What Makes a Better Nanobody Against Methylmalonyl-CoA Mutase

Target, methylmalonyl-CoA mutase from Chloroflexota (possibly a single domain): MNEPSKILIGKPGLDGHDRGAKMVVRLLEDAGFEVFFTGIRKTPIEIAQLAKDKQVDVVGISILSGAHMELIPEVINCLQSLGLEHVPVIAGGIIPSHDRTMLLEMGVAAIFSPGSRSEEIIARVAEITGSKVHIPDHT

Starting nanobody, numbered sequentially along the chain: QVQLVESGGGLVQVGGSLRLSCVVSGSIFRFANVGWYRQAPGKRREMVADISRRGTPYYAGSVKGRFTISRDNAKKTSYLQMNNVKPEDTGVYYCRLLGALVYWGQGTQVTVSS

Predicted starting complex, target first:
């Protein structure tokens, strides 16, 4: 068993809804990743600094507040300012198709909706990190 | 169909040099950042060096000053020049494209012998 890839899950801004983010943390941990959760209401620079301090391989941003076009690009900019532009960013939440297209063009590596299946999230993160992980059977 | 093929791996003595190449099929090369990663058995795949689509390099602290990453967009190729190699540089070296999608090569083995 190889040392696990490290994933940071962040909730920036004034979004107080952490249940979905905690579910994503758990499903990734169960798949074999080492996962860090920022807690809610972190600034983009706080998220980027924690990504640097933990030496993570991926930053995931969970947003349900509608502020994704402001906060996700700012997280990306903060990562770049800290020398972490090589760290992929993924996003989850309610993101309209036009905004999804714009975020992908900005370099977001994957975007998930509330309807995304656990297996799809796990498989995509494994692909992004180059990891071989166990994908749980459906139950 | 995008393929990344690493080459140039092999056995190298401590203190020696080796040059790795990653040849990419497809026009997406010029739109992506290119990274070199390595993985030893039991370890996670770790970043060694990255070079942006504009040519800006970044290095892990463990290799800075010893390794040089470059890219040739005309040849759709990235190079990793490894100088003054150490035993801890042993592992499988993968190239990665990071753009609208993430692509990995199959890897090339580098073994540093004393």
């Amino acid at each position: 068993m190889n040392e696990p890839s490290k994933i940071l899950i962040g909730k920036p801004g004034l979004d107080g809804h952490d249940r979905g983010a905690k579910m994503v943390v758990r499903l990734l941990e169960d798949a074999g990743f080492e996962v860090f959760f920022t807690g809610i209401r972190k600034t983009p620079i706080e998220i980027a600094q924690l990504a640097k301090d933990k030496q993570v391989d991926v930053v995931g941003i969970s947003i349900l507040s509608g502020a994704h076009m402001e906060l996700i690009p700012e997280v990306i900019n903060c990562l770049q300012s800290l020398g972490l532009e090589h760290v992929p960013v993924i996003a989850g939440g309610i993101i309209p198709s036009h905004d999804r297209t714009m975020l992908l063009e900005m370099g977001v590596a994957a975007i998930f909706s509330p309807g995304s299946r656990s297996e799809e999230i796990i498989a995509r993160v494994a692909e992004i990190t180059g990891s071989k992980v166990h994908i749980p059977d459906h139950t | 169909q995008v393929q990344l093929v690493e080459s140039g791996g092999g056995l190298v003595q401590v203190g020696g040099s080796l040059r790795l190449s990653c040849v990419v099929s497809g026009s997406i090369f010029r739109f992506a950042n290119v990274g070199w990663y390595r993985q030893a058995p039991g370890k996670r795949r770790e970043m060694v060096a990255d070079i942006s689509r504009r040519g800006t390099p970044y290095y892990a602290g463990s290799v800075k000053g010893r390794f040089t990453i470059s890219r040739d967009n005309a040849k759709k190729t990235s190079y990793l020049q490894m100088n003054n190699v150490k035993p801890e540089d042993t592992g499988v070296y993968y190239c990665r494209l990071l753009g609208a999608l993430v692509y990995w090569g199959q890897g090339t083995q580098v073994t540093v012998s004393s």

All structures and binding effects here are computational predictions, and none comes from a measurement.

1. Q: The binder's Val102, in CDR3, rests against the target's Ile128. What does V102S do?

A: The predicted effect is strongly negative, and the starting design remains the running best. The variant cannot be placed reliably on the target, so its contacts are unknown. Small, polar serine probably cannot replace valine's hydrophobic contact with isoleucine.

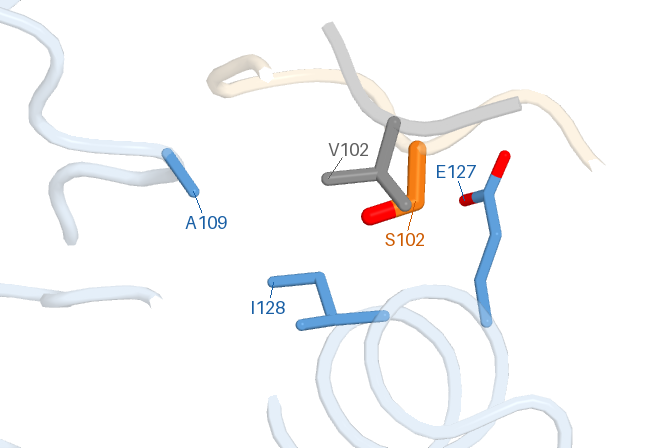
V102S laid onto the earlier pose near target Ala109, Glu127 and Ile128, with the old side chain gray, the new one orange and target residues blue. Only one of the repeated predictions is pictured each time, with dashes for its possible hydrogen bonds; the text follows the consensus of the predictions, so the two can differ.

2. Q: The binder's Asn33, in CDR1, grazes target Glu85, while its Val102 meets target Ile128. How does N33R/V102D fare?

A: Predicted affinity is much lower, and both edits are dropped. No dependable pose emerges. Aspartate would put a charge against a hydrophobic side chain, a plausible cost, but its effect cannot be separated from the arginine's.

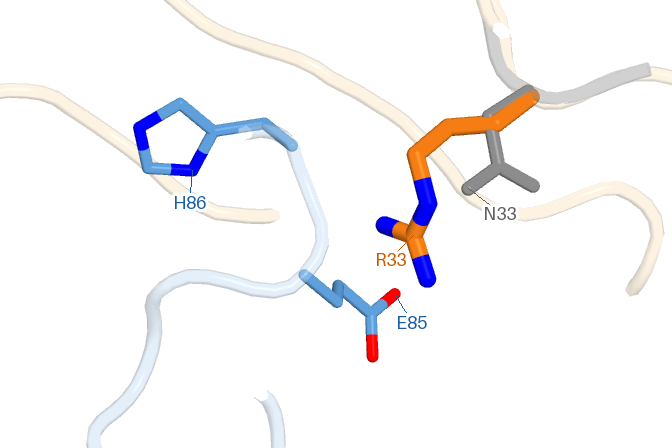
N33R laid onto the earlier pose, with target Glu85 and His86.

3. Q: The binder's Arg53, in CDR2, has no lasting target contact, and its Leu98, in CDR3, lies against target His86 and Pro88. What follows from R53N/L98W?

A: The predicted effect is negative, so the running best stands. Asn53 also makes no lasting contact, while Trp98 keeps leucine's partners and adds target Glu85. Binder Tyr58 shifts from target Gly83 to Glu85, and a hydrogen bond to the target's Ile128 backbone passes from binder Trp104 to Arg96. The bulky ring may unsettle its neighbors, though R53N could contribute.

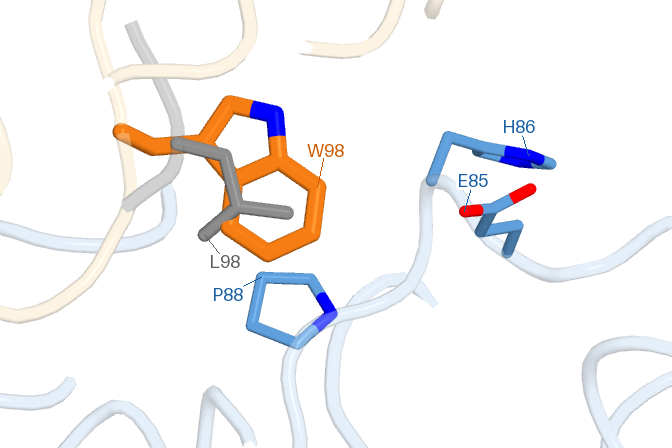
L98W with target Glu85, His86 and Pro88.

4. Q: The binder's Ser52, in CDR2, brushes target Glu85, and its Gly99, in CDR3, brushes target Gly107. What is the effect of S52G/G99L?

A: Predicted affinity falls sharply, and neither edit is kept. The binding position becomes uncertain. Such faint original contacts explain little, but adding or removing a glycine could change either loop's shape.

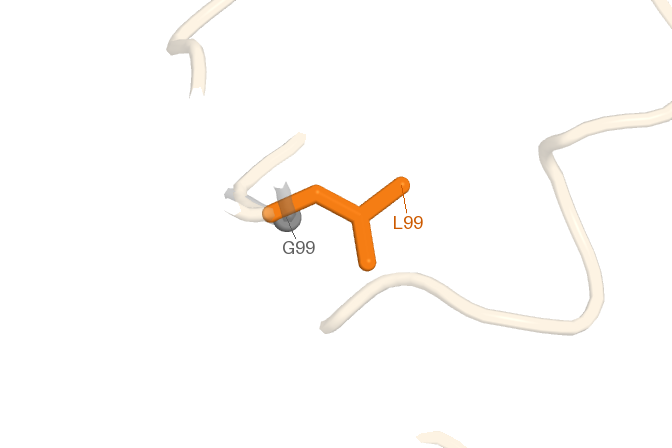
G99L laid onto the earlier pose, with no target residue close enough to draw.

5. Q: In the binder's CDR2, Asp50 sits against target His86 and Ser52 just reaches target Glu85. What happens with D50N/S52M?

A: The pair has a large negative predicted effect and is discarded. No reliable complex results. Asparagine removes a charge that may suit the histidine, and methionine adds bulk nearby; either could be responsible.

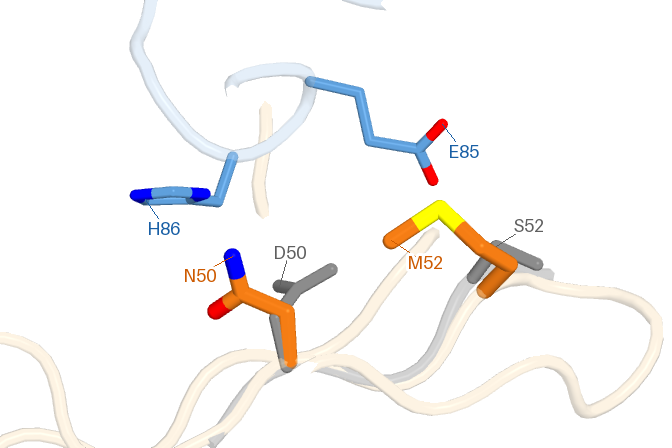
D50N/S52M laid onto the earlier pose, with target Glu85 and His86.

6. Q: The binder's Arg96, in CDR3, hydrogen-bonds to the backbone of target His86. What does R96Q change?

A: Predicted affinity is far lower, leaving the running best in place. The pose is unresolved. Glutamine can donate hydrogen bonds, but it is shorter and uncharged, suggesting that arginine's reach or charge matters here.

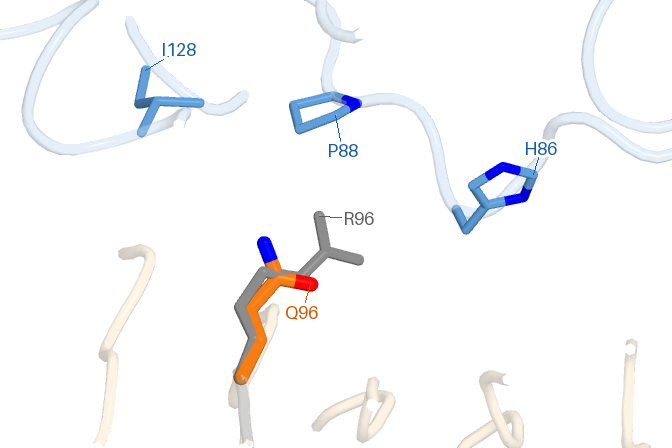
R96Q laid onto the earlier pose, with target His86, Pro88 and Ile128.

7. Q: The binder's Tyr58, in CDR2, lies over target Gly83, and its Leu98 meets target His86 and Pro88. How does Y58T/L98N compare?

A: Its predicted effect is heavily negative, and it is set aside. The variant finds no convincing placement. Both edits shrink the nonpolar surface facing this target loop, but this trial cannot apportion the loss.

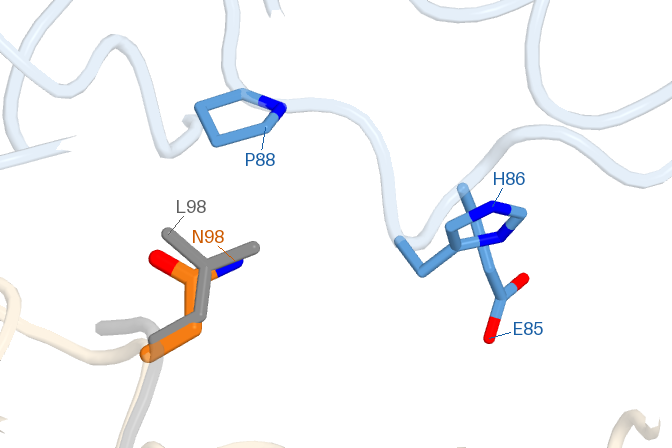
L98N laid onto the earlier pose, with target Glu85, His86 and Pro88.

8. Q: Binder Asn33 lightly contacts target Glu85, and binder Tyr58 covers target Gly83. What comes of N33V/Y58G?

A: Much lower predicted affinity rules out the pair. Its contacts cannot be determined. Glycine removes the whole aromatic ring, and valine's side chain cannot hydrogen-bond to glutamate, so both edits are plausible causes.

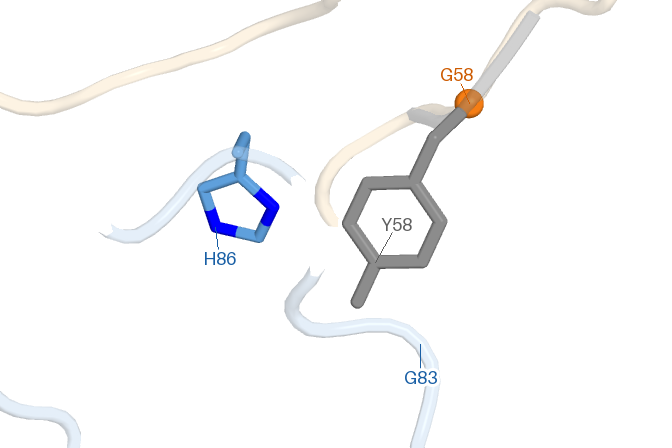
Y58G laid onto the earlier pose, with target Gly83 and His86.

9. Q: The binder's Leu98 nestles against target His86 and Pro88. What does L98Y do?

A: The predicted effect is strongly negative, so leucine stays. The modelled pose is unreliable. A rigid aromatic ring may fit this spot less well than a branched aliphatic chain, although size alone cannot explain it, since the variant with the larger tryptophan suffers less.

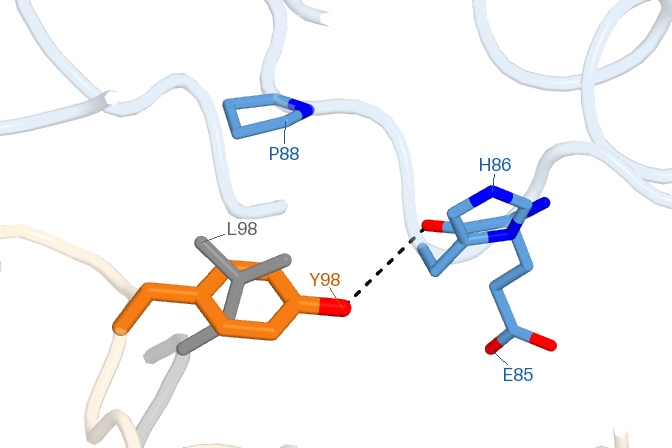
L98Y with target Glu85, His86 and Pro88.

10. Q: The binder's Asn33 and Ser52 both skim target Glu85. What is the result of N33L/S52A?

A: Predicted affinity drops steeply, and the running best is unchanged. No trustworthy pose is found. Both edits replace polar groups with nonpolar ones beside a charged carboxylate, which may leave it poorly accommodated; neither edit is isolated.

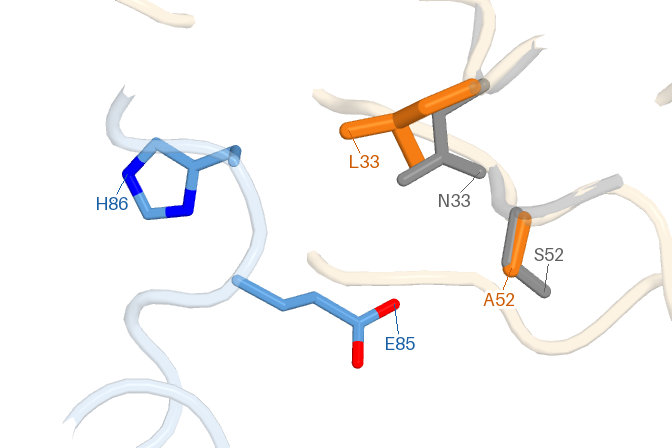
N33L/S52A laid onto the earlier pose, with target Glu85 and His86.

11. Q: Binder Leu98 contacts target His86 and Pro88. How does L98N fare by itself?

A: Alone, it has a large negative predicted effect and is not kept. The placement is again uncertain. Asparagine is close to leucine in shape but polar, which suggests that nonpolar contact matters here. This edit could account for trial 7 without any contribution from Y58T.

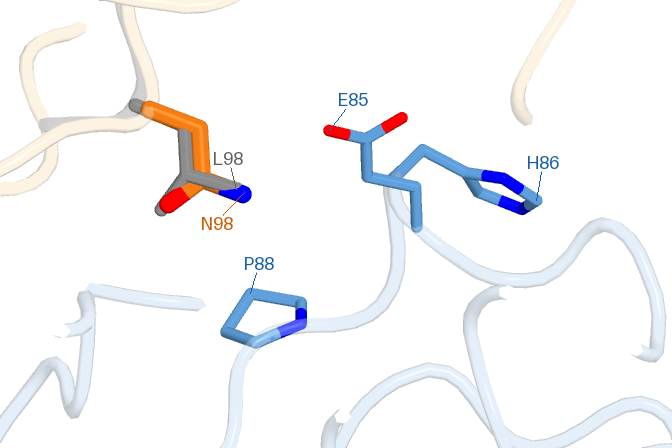
L98N with target Glu85, His86 and Pro88.

12. Q: Binder Tyr58 rests on target Gly83, and binder Leu101, in CDR3, grazes target Arg124. What does Y58H/L101G bring?

A: Predicted affinity is far lower, and the starting design is still the running best. No settled pose appears. Histidine offers a smaller, more polar ring and glycine loosens the loop, but their effects are not separated here.

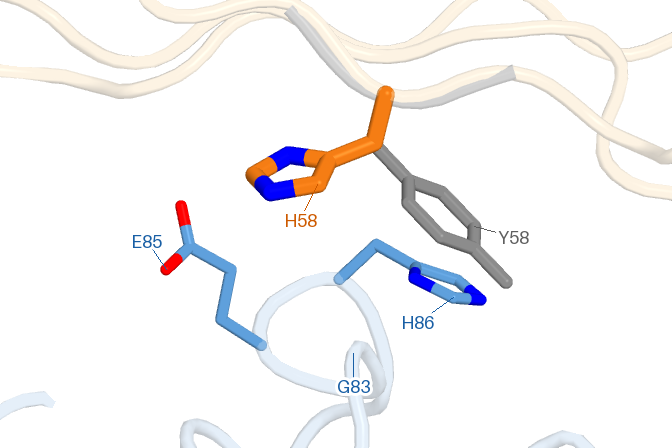
Y58H laid onto the earlier pose, with target Gly83, Glu85 and His86.

13. Q: The binder's Ala100, in CDR3, makes glancing contact with target Ala109. What happens with A100G?

A: The predicted effect is positive, and this variant becomes the running best. Gly100 brushes target Gly107, Val108 and Ala109, and binder Val102 now also lies against target Pro88. Losing the methyl group probably gives the loop the room or flexibility to settle closer.

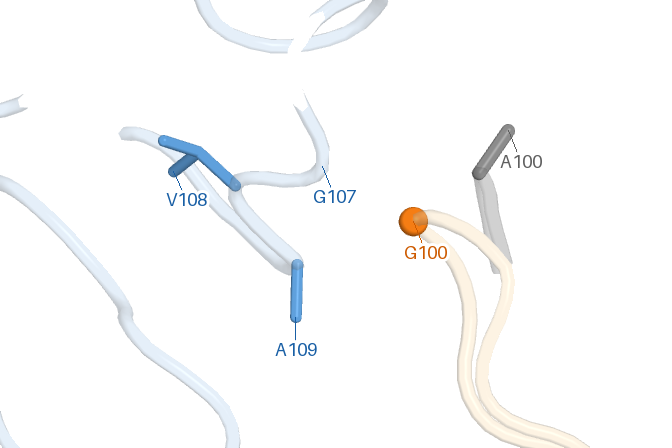
A100G with target Gly107, Val108 and Ala109.

14. Q: The binder's Arg30, in CDR1, has no persistent target contact, while its Gly100 skims target Gly107, Val108 and Ala109. How does R30S/G100A fare?

A: Predicted affinity is much lower, so Arg30 and Gly100 stay. The pose becomes doubtful. Restoring alanine presumably undoes the previous gain, but the starting design binds in the model with that alanine. R30S may therefore also cost something, which the contacts do not explain.

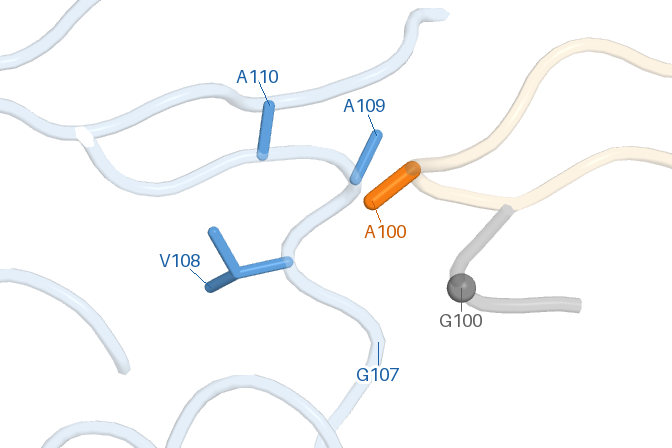
G100A laid onto the earlier pose, with target Gly107, Val108, Ala109 and Ala110.

15. Q: Binder Val102 now touches target Pro88 and Ile128. What is the effect of V102A?

A: A strongly negative predicted effect leaves the running best as it is. The binder adopts a different pose, in which Ala102 has no lasting target contact. Together with the serine result, this suggests that the site needs valine's hydrophobic bulk, and that being nonpolar is not enough.

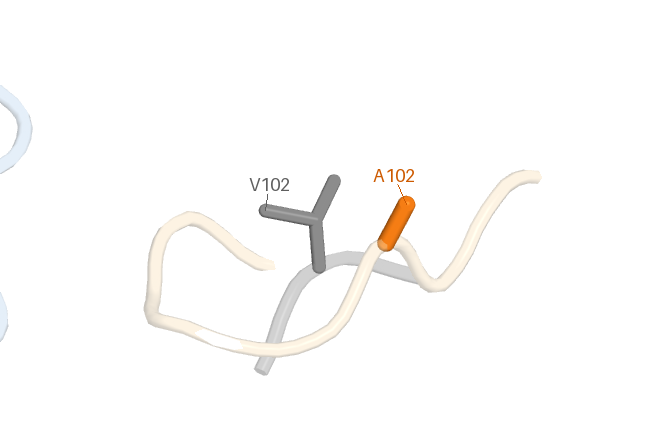
V102A with the old binder laid onto the new pose and no target residue close enough to draw.

16. Q: Binder Arg96 still hydrogen-bonds to the target's His86 backbone. What does R96Q do with Gly100 present?

A: Predicted affinity is again far lower, and arginine is retained. No credible pose is obtained. The repeat on a second background supports the inference that glutamine lacks the reach or charge this position needs.

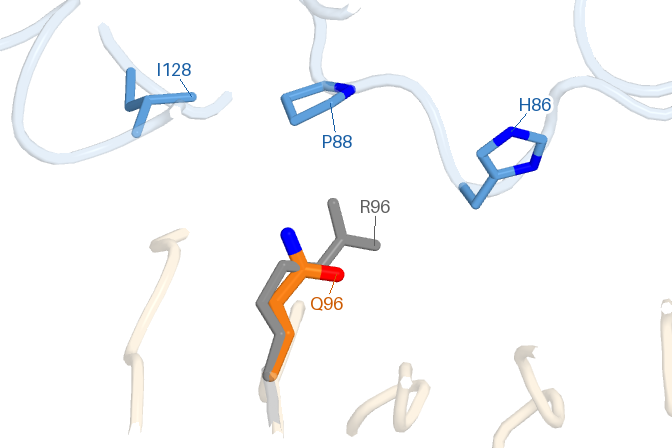
R96Q laid onto the earlier pose, with target His86, Pro88 and Ile128.

17. Q: The binder's Pro57, in CDR2, has no sustained target contact, and its Leu101 lightly touches target Ala109 and Arg124. What follows from P57L/L101G?

A: Predicted affinity is higher, and the pair joins A100G in the running best. Leu57 makes no lasting contact, and Gly101 only brushes target Ala109. Binder Tyr58 gains contact with target Glu85, while binder Asn33 loses a hydrogen bond it had been making to that residue. Replacing proline may free the neighboring tyrosine, and glycine may relax CDR3, but neither edit can be credited alone. The result makes Y58H the likelier cause of the loss in trial 12, although the backgrounds differ.

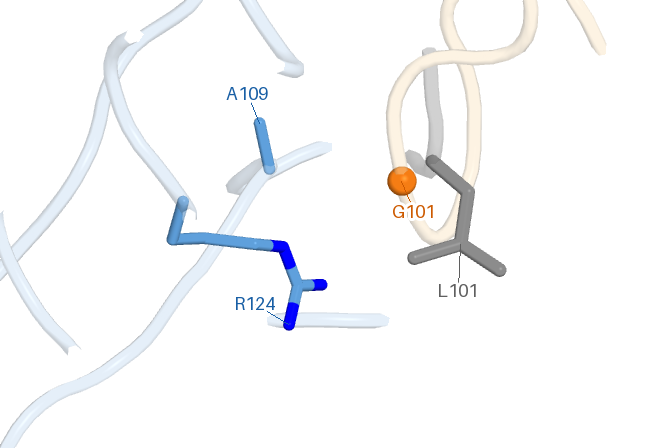
L101G with target Ala109 and Arg124.

The best design overall carries P57L/A100G/L101G. Its predicted affinity is much higher than the starting design's, and its interface is modelled with confidence.

Final sequence: QVQLVESGGGLVQVGGSLRLSCVVSGSIFRFANVGWYRQAPGKRREMVADISRRGTLYYAGSVKGRFTISRDNAKKTSYLQMNNVKPEDTGVYYCRLLGGGVYWGQGTQVTVSS

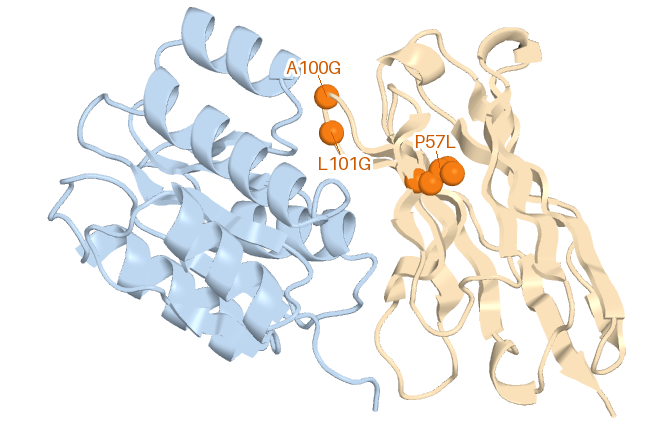
The final complex, with the target pale blue, the binder pale orange and side chains that differ from the start as orange spheres.

What does this target want from a binder? The predictions favor a long, positively charged hydrogen-bond donor, Arg96, for the target's His86 backbone. They also favor branched hydrophobic side chains: Leu98 against target His86 and Pro88, and Val102 against target Pro88 and Ile128. Between these, glycine is favored at binder position 100, and at 101 when paired with Leu57.

Binder Tyr58 lies against target Gly83 and Glu85 and hydrogen-bonds to the latter, while binder Asp50 meets target His86. Both seem worth keeping, as do polar Asn33 and Ser52, though all were changed only in pairs.

The binder's framework supplies the rest of the modelled interface and goes untested. Gly42 hydrogen-bonds to target Asn2 and Glu3, and Lys43 and Arg44 form salt bridges with target Glu3 and Asp57, respectively. Met47 touches target His86, Arg45 bonds to the target's Gly130 backbone, and Trp104 bonds to the backbone of target Glu127 and Ile128.

The predictions argue against glutamine at binder position 96, polar or aromatic replacements at 98, and smaller or polar side chains at 102.